# A Helical Minibinder Against a Halostagnicola Thioredoxin Domain

The starting design was a 63-residue minibinder that laid two helices against its target, a thioredoxin domain-containing protein from Halostagnicola.

Target sequence: MKRREAIAGVASLGTLGSGVALWQTGVPSFGGGAKSPESDSEDEDDGPPTVQTIDAGASEAGTQVLPPEGTISVLNFFVTYCGYCKRQMGPLAEARAEIDDDVRFLSITTQTIGKTLEKDRLREWWKDYDGAWDVGHGSTYSFRQQYDVIGTPVTLVIDEAGEAVLNSDASIVGSGEIIDAVNEARDGDSA

Starting binder: QIEILKIEIKILKIMIMGLEYIREKNGLGDEMNDIFDDMIVDLAKIRKRLKKKLKKAKKRRRR

A model of the two together, with the target as the first chain:
């Protein structure tokens, strides 16, 4: 009975009384205080992987599919409270400056906008660390599973065929390594 | 050997994902975030080394 009441609270979200840790107002709170709309399909996550970019400096708001189709892409996964992520921005900016516009640069936070990170805070962060390409957020779990994106910072270089040429595996990579991977993607897209 | 490496790599993935989940859900302070950064990076380095060993082992077994 009591255990079922707790389980029912989790399932329906917006529990009464038991709502111990799943929503409140805590920044790491998963629930955000909203009652469940109706979309209670508990196993969705299979939607197309997309990123919603925001207006921040050189970043323009929009929706981008992961990976961007028909182009080489440099993808950077980060969170704003990660010191290594802050340090990765310099090498990314150096690489962006040397790589032609036919390569798509996109940084993606795994934080949930409106719950664990306010959009204005992301804009400030982007400006503070000299982001000069698109930045966004979204439901990226399925993409991260497919491309073995574990931890942050992760820099991926993906060729036009959708194959990863570089995965930094939660470590900082230099601009030279990024540039080399882009060049490899241009030249060796057929094994 | 190859299967053991695959299992170890998967276990490290789960450990890193668990640390990320805990950090995100609990709103850690700066000092704890730095500690978590270092733990995640250290585990990822080990995982990267194992992924390299796996690639090497597969190459050695080629016909």
């Amino acid at each position: 009975m009591k255990r079922r009441e707790a389980i029912a609270g989790v399932a329906s979200l917006g529990t009464l009384g038991s709502g111990v840790a799943l929503w409140q107002t805590g920044v790491p709170s998963f629930g955000g205080g909203a009652k469940s709309p109706e979309s209670d399909s508990e196993d969705e996550d299979d939607g197309p992987p997309t990123v919603q970019t925001i207006d921040a400096g050189a970043s323009e708001a929009g929706t981008q599919v992961l990976p961007p189709e028909g182009t080489i892409s440099v993808l950077n996964f980060f969170v704003t409270y990660c010191g290594y992520c802050k340090r990765q921005m310099g090498p990314l900016a150096e690489a962006r400056a040397e790589i032609d516009d036919d390569v798509r640069f996109l940084s993606i936070t795994t934080q949930t906008i409106g719950k664990t990170l306010e959009k204005d805070r992301l804009r400030e962060w982007w400006k503070d660390y000299d982001g000069a390409w698109d930045v966004g957020h979204g439901s990226t779990y399925s993409f991260r599973q497919q491309y073995d994106v574990i931890g942050t910072p992760v820099t991926l270089v993906i060729d036009e065929a959708g194959e990863a040429v570089l995965n930094s595996d939660a470590s900082i990579v230099g601009s030279g390594e990024i540039i080399d991977a882009v060049n490899e993607a241009r030249d060796g897209d057929s094994a | 050997q190859i299967e053991i490496l695959k299992i170890e790599i998967k276990i490290l993935k789960i450990m890193i994902m668990g640390l990320e989940y805990i950090r995100e859900k609990n709103g850690l302070g700066d000092e704890m975030n730095d500690i978590f950064d270092d733990m995640i990076v250290d585990l990822a380095k080990i995982r990267k080394r194992l992924k390299k060993k796996l690639k090497k082992a597969k190459k050695r077994r080629r016909r």

On the binder's first helix, Lys13, Ile16 and Met17 gathered around the target's Ile150, while Glu20 hydrogen-bonded to the backbone of the target's Gly151. The second helix ran past the target's Tyr81, Cys82 and Tyr84, then presented Arg47, Lys48 and Lys51 to the target's Asp148 and Asp169.

Nobody measured binding; all structures and outcomes here were computed. Each candidate was made from, and compared with, the best design so far, the incumbent.

1. We begin with Asp37→Met, on the second helix. The aspartate had rested against the target's Cys82 and Tyr84 and hydrogen-bonded to its Gly83 backbone. With this swap, affinity was predicted to fall sharply. No reliable pose emerged, so new contacts could not be read. A methionine side chain cannot reproduce that hydrogen bond, which may have mattered in this setting.

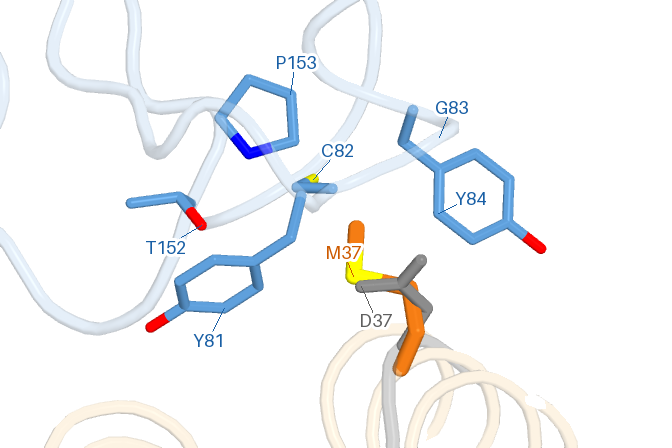
Asp37→Met near the target's Tyr81, Cys82, Gly83 and Tyr84, with the old side chain gray, the new one orange and target residues blue. Here and below, any dashes link polar atoms that lie close in one sampled model; the text follows the consensus of the predictions, so the two can differ.

2. Lys13→Asn shortened a first-helix residue that hydrogen-bonded to the target's Gln145 and leaned on its Ile150. The complex was expected to form less readily. Asparagine still touched Ile150 but lost Gln145, perhaps for lack of reach. The binder also shifted, its Arg47 leaving the target's Asp148 for Asp169 and the Ile150 backbone.

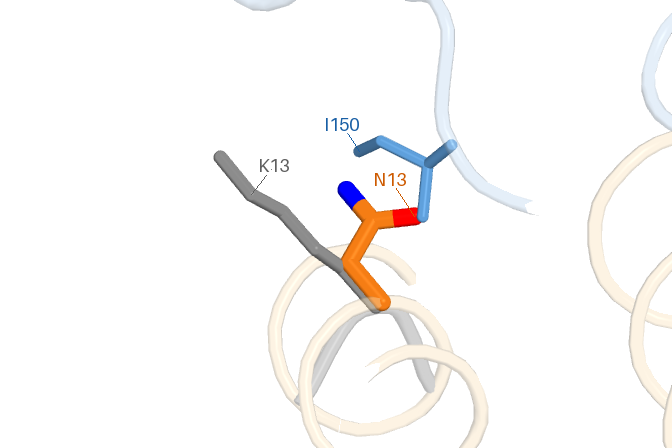
Lys13→Asn beside the target's Ile150.

3. The next candidate paired Lys25→Glu, at a first-helix position with no steady partner, with Val41→His, where the second helix met the target's Tyr84. My read of the prediction was a gain in affinity, and this became the incumbent. In an adjusted pose, Glu25 formed a salt bridge with the target's Lys115, while His41 touched the target's Tyr84 and Ser171. Complementary charge or the broader ring could have helped; the swaps were not separated.

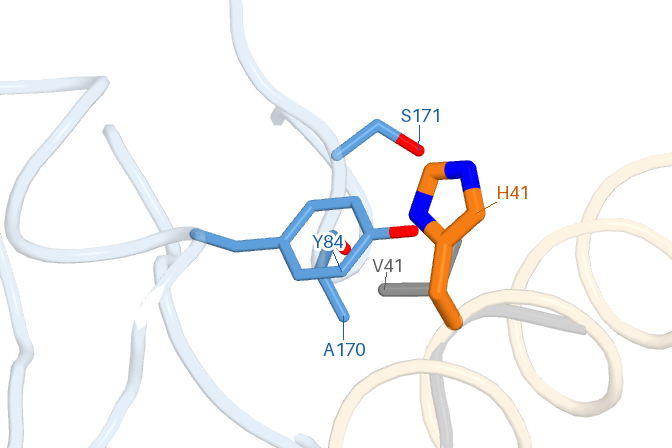
Val41→His with the target's Tyr84, Ala170 and Ser171.

4. Ile22→Val and Arg23→Gln changed neighbours on the first helix. The isoleucine had no lasting contact, and the arginine lay against the target's Tyr81. The incumbent was predicted to remain the better binder. Val22 found no partner either, while Gln23 stayed on Tyr81 and added a hydrogen bond to it as the pose moved. These contacts did not explain the loss.

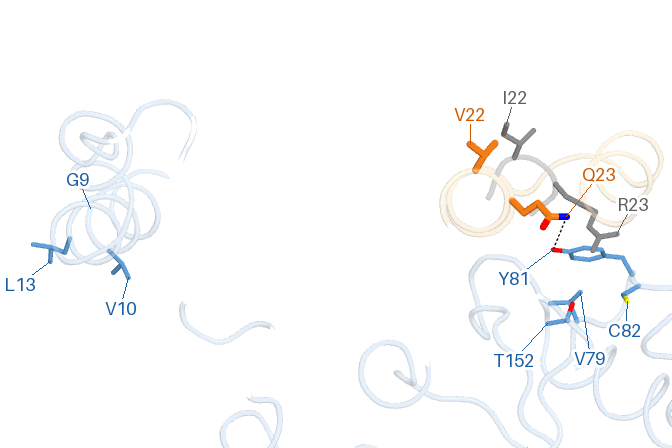
Arg23→Gln and Ile22→Val, with target residues including Leu13, Val79 and Tyr81.

5. Ile4→Thr, at a first-helix position off the interface, was combined with Arg23→Gln and Asp37→Met, whose old side chains met the target's stretch from Tyr81 to Tyr84. The computed effect on affinity was beneficial, and all three swaps were carried forward. Thr4 stayed out of contact, Gln23 lay on the target's Tyr81, and Met37 covered Tyr81 and Cys82. As the binder resettled, its Glu24 left the target's Thr116 for a salt bridge with Arg144, and its Asp38 lost a hydrogen bond to the target's Tyr84. Notice that Met37 had fared very poorly alone. Its greasy side chain may have suited this surface only with the other changes in place.

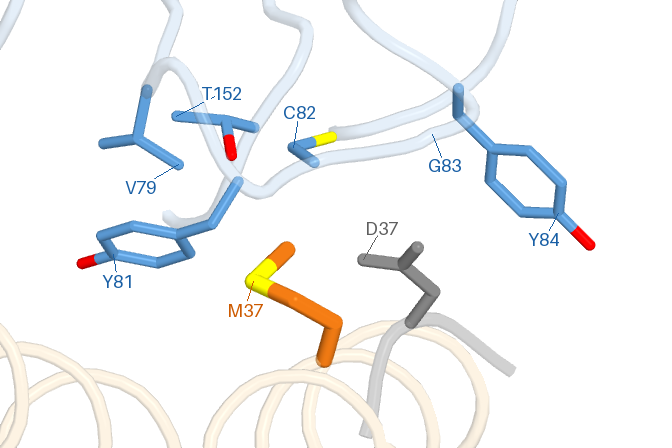
Asp37→Met among the target's Tyr81, Cys82, Gly83 and Tyr84.

6. Then came Met17→Ser, Glu25→Lys and Asp34→His. On the target, the methionine had touched Tyr141, Gln145 and Ile150, the glutamate had paired with Lys115, and the second-helix aspartate had grazed Tyr81. For this binder, the set was modelled as roughly neutral, and the incumbent stayed. Ser17 hydrogen-bonded to Gln145, Lys25 bonded through its backbone to Lys115, and His34 still only brushed Tyr81. In the shifted pose, the binder's Lys13 gained the target's Asp148 and Gln145 backbone, possibly offsetting what was lost.

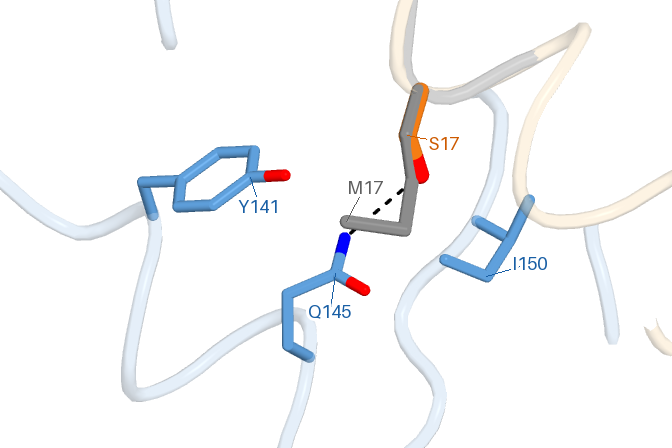
Met17→Ser facing the target's Tyr141, Gln145 and Ile150.

7. Gly27→Ser, in the binder's loop, came with His41→Leu and Lys51→Asn. The glycine had skimmed the target's Thr116, the histidine had rested on its Tyr84, and the lysine had bridged its Asp148 and Asp169. With these swaps, predicted affinity dropped steeply. The pose moved, Ser27 bonded to the target's Lys115 backbone, and Leu41 kept Tyr84, but Asn51 hardly reached Asp169. Lost charge pairing was a plausible cause, and extra contacts from the binder's Lys13 and Met17 did not make up the difference.

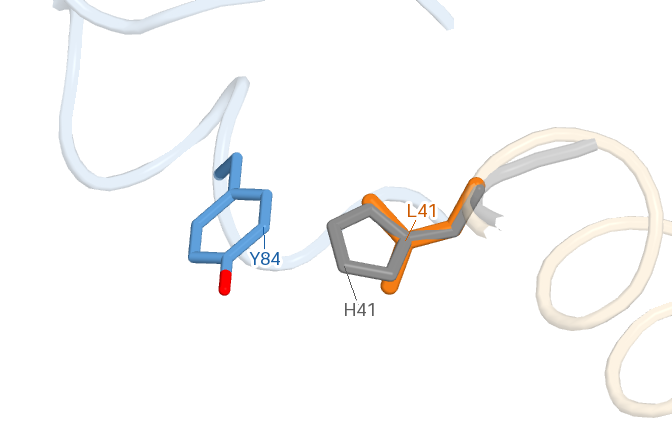
His41→Leu next to the target's Tyr84.

8. Glu24→Tyr and Lys48→Gly altered both helices. The glutamate had a hydrogen bond to the target's Thr110 and a salt bridge to its Arg144; the lysine lay along the target's Asp169. This complex was predicted to form less readily. In the altered pose, Tyr24 kept the Thr110 bond without the salt bridge, and Gly48 scarcely met Asp169. The missing acid could have been responsible, as could glycine's tendency to loosen a helix.

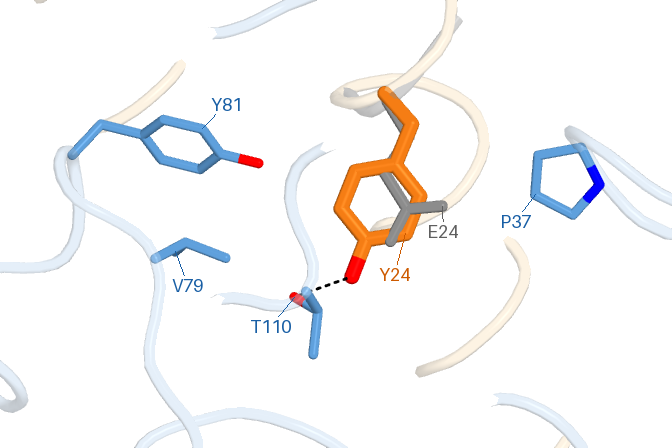
Glu24→Tyr with the target's Val79, Tyr81 and Thr110.

9. Asn33→Met and His41→Ile put hydrophobic side chains where the second helix touched the target's Tyr81 and Tyr84, respectively. I read the computed result as a large loss of affinity. Met33 remained on Tyr81, but Ile41 made only glancing contact with Tyr84. The binder's Lys13 and Glu20 gained salt bridges to the target's Asp148 and Arg144, to no avail. The tyrosines may have preferred the flat, polar groups they had before.

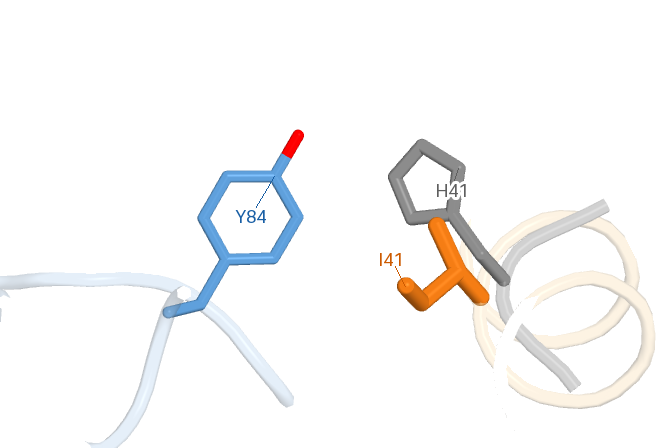
His41→Ile beside the target's Tyr84.

10. Arg47→Glu reversed the charge of a second-helix residue salt-bridged to the target's Asp148. The incumbent was predicted to be the better binder by far. Glu47 held no steady contact, and the binder moved, its Lys13 taking up Asp148. This lone swap suggested that the acidic patch needed a positive partner at position 47, and probably repelled a negative one.

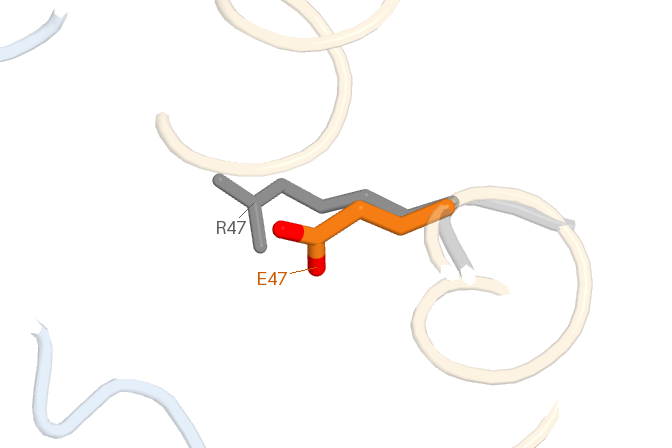
Arg47→Glu, with no target residue near enough to be drawn.

11. Asn26→Thr, Lys48→Phe and Lys51→Thr followed. The loop asparagine had lightly touched the target's Thr116; both lysines had met its Asp169, and Lys51 also its Asp148. The expected effect on affinity was strongly detrimental. Phe48 lay against Asp169, neither threonine found a steady partner, and the binder's Met17 slipped off the target's Ile150 as the pose changed. Stripping positive charge from beside the aspartates again seemed the likeliest explanation.

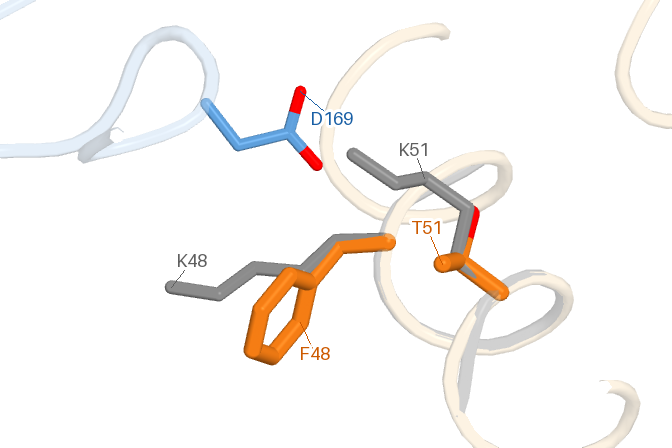
Lys48→Phe and Lys51→Thr with the target's Asp169.

12. Glu24→Ala, Arg47→Ala and Lys48→Arg replaced, in order, the partners of the target's Thr110 and Arg144, of its Asp148, and of its Asp169. Together they greatly hindered modelled binding. Ala24 merely grazed the target's Thr116, and Ala47 lost contact. In the new pose, Arg48 hydrogen-bonded to the target's backbone at Asp169 and Ala170, and the binder's Lys13 paired with Asp148. Apparently these gains could not replace the long, charged side chains removed.

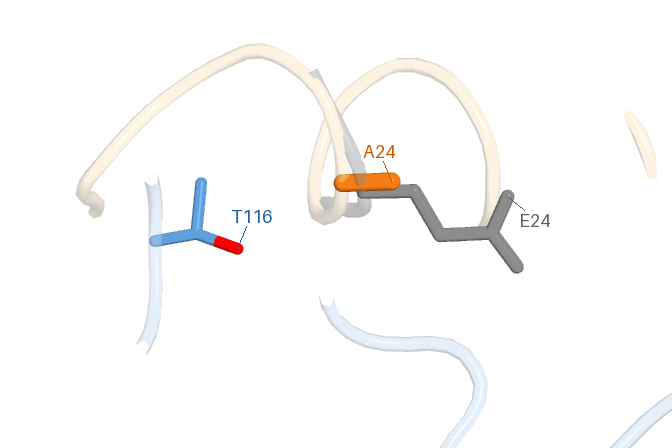
Glu24→Ala near the target's Thr116.

13. Glu24→Ser changed only the residue that engaged the target's Thr110 and Arg144. With this swap, affinity was expected to decrease. Ser24 gave up those partners and hydrogen-bonded through its own backbone to the target's Thr112 and Thr116. A small neutral side chain seemed a poor substitute for a carboxylate here.

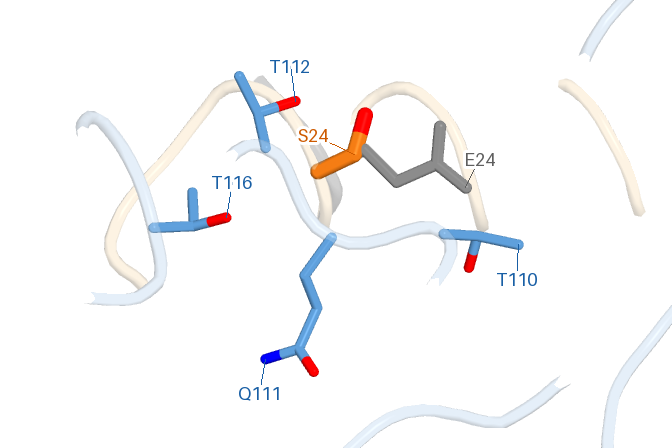
Glu24→Ser among the target's Thr110, Gln111, Thr112 and Thr116.

14. Glu24→Leu came with Arg47→Gly, replacing the same partner of the target's Thr110 and Arg144 and the arginine at its Asp148. The complex was predicted to form far less readily. The binder shifted, with Leu24 settling against the target's Thr110 and Gln111 and Gly47 making no lasting contact. Both positions had lost their salt bridges, and either could have contributed.

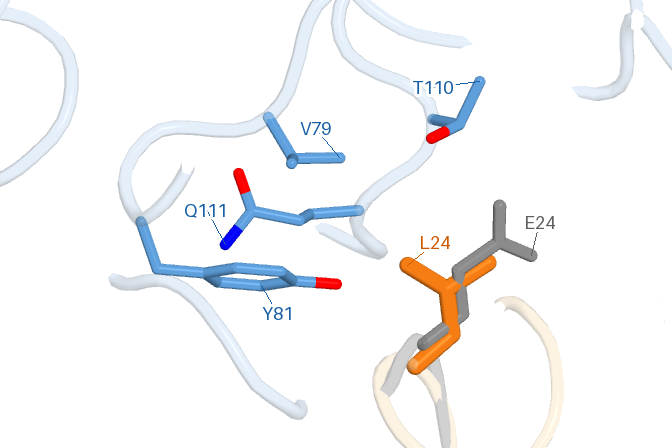
Glu24→Leu with the target's Val79, Tyr81, Thr110 and Gln111.

15. Glu24→Asp took one carbon out of the side chain that reached the target's Thr110 and Arg144. My read of the prediction was a gain in affinity, and the candidate became the incumbent. Asp24 nestled against the target's Gln111 and Thr112, hydrogen-bonding to both the side chain and backbone of Thr112. The Arg144 salt bridge was therefore dispensable. The shorter acid probably fitted this loop's hydrogen-bond donors better.

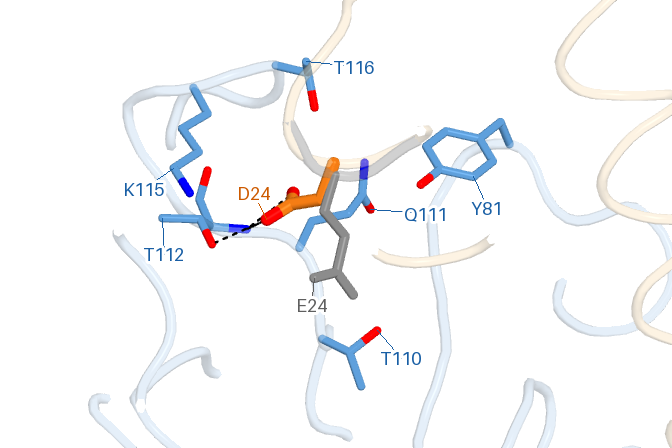
Glu24→Asp beside the target's Thr110, Gln111 and Thr112.

16. Tyr21→His changed a first-helix residue with no steady contact, and Asn26→Ser a loop residue that brushed the target's Thr116. The incumbent was roughly matched in predicted binding and kept its place. His21 found no partner, and Ser26 touched Thr116 just as faintly, which probably explained the lack of effect.

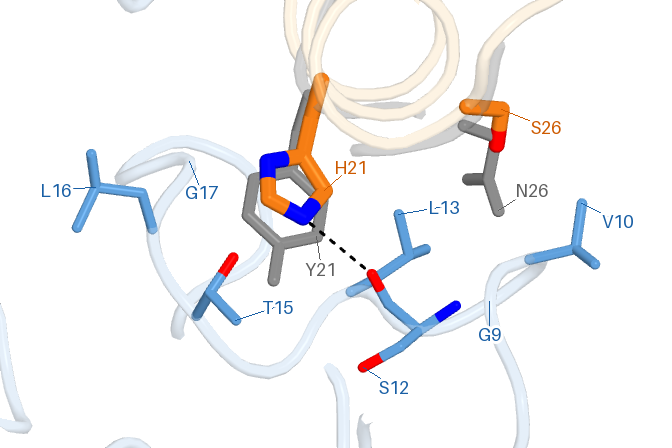
Tyr21→His and Asn26→Ser, with target residues including Val10, Leu13 and Leu16.

17. Asn33→Phe placed an aromatic ring where the second-helix asparagine lay against the target's Tyr81. The computed effect on affinity was severely detrimental. There was no trustworthy pose to inspect. Taken with the earlier methionine candidate, this hinted that position 33 was ill suited to a larger hydrophobic side chain.

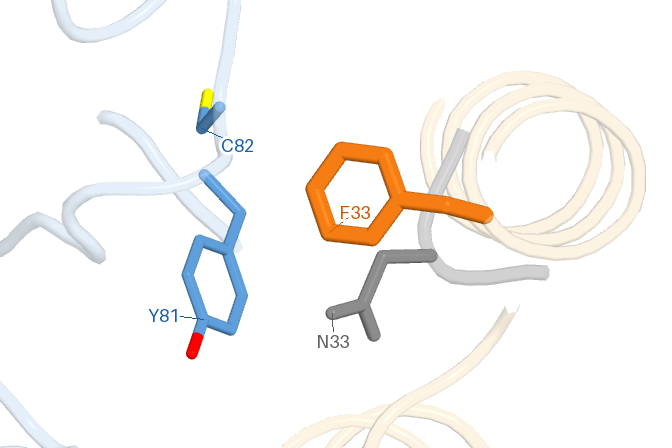
Asn33→Phe near the target's Tyr81 and Cys82.

18. Tyr21→Val put a small branched side chain at a first-helix position lacking a steady target partner. For this binder, the swap was predicted to be about neutral, and it was not kept. The pose shifted, but Val21 also stayed unengaged, consistent with a position that contributed little to the interface.

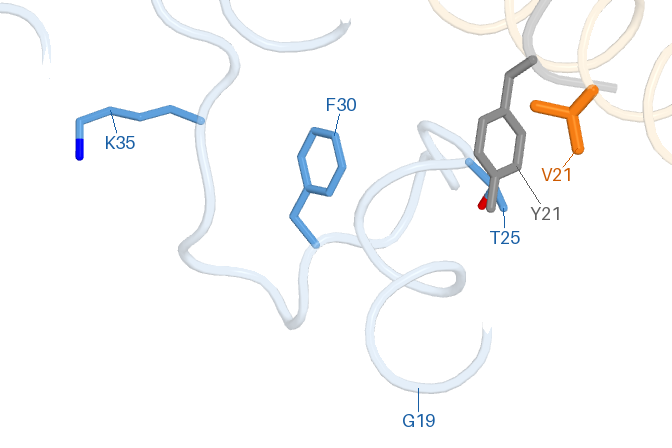
Tyr21→Val with the target's Gly19, Thr25, Phe30 and Lys35.

The best design overall was candidate 15, carrying Ile4→Thr, Arg23→Gln, Glu24→Asp, Lys25→Glu, Asp37→Met and Val41→His. It was predicted to bind far better than the start, with a confidently modelled interface.

Final binder: QIETLKIEIKILKIMIMGLEYIQDENGLGDEMNDIFMDMIHDLAKIRKRLKKKLKKAKKRRRR

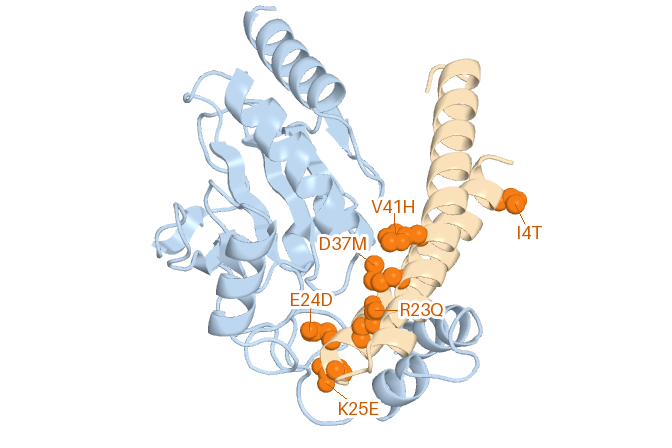
The whole final complex, with the target pale blue, the binder pale orange and side chains that differ from the start as orange spheres.

So what did this target want? The predictions favored positive charge on the binder's second helix, with Arg47 and Lys51 facing the target's Asp148 and Asp169, and Lys48 alongside. Every candidate that replaced Arg47 or Lys51 fared far worse, although only position 47 was changed alone. On the first helix, they favored a long lysine at 13, which joined Ile16 and Met17 around the target's Ile150, and an acid at 24, best of all aspartate against the target's Thr112.

Along the target's Tyr81 to Tyr84, the favored design offered a compact asparagine at 33, with Gln23, Met37 and His41. Those last three, like Glu25 opposite the target's Lys115, succeeded only in combinations, and Met37 depended heavily on its setting. Binder position 21 tolerated change. The predictions argued against bulky hydrophobic residues at 33, neutral ones at 24 and, less certainly, aliphatic ones at 41, and most consistently against removing positive charge from opposite the target's aspartates.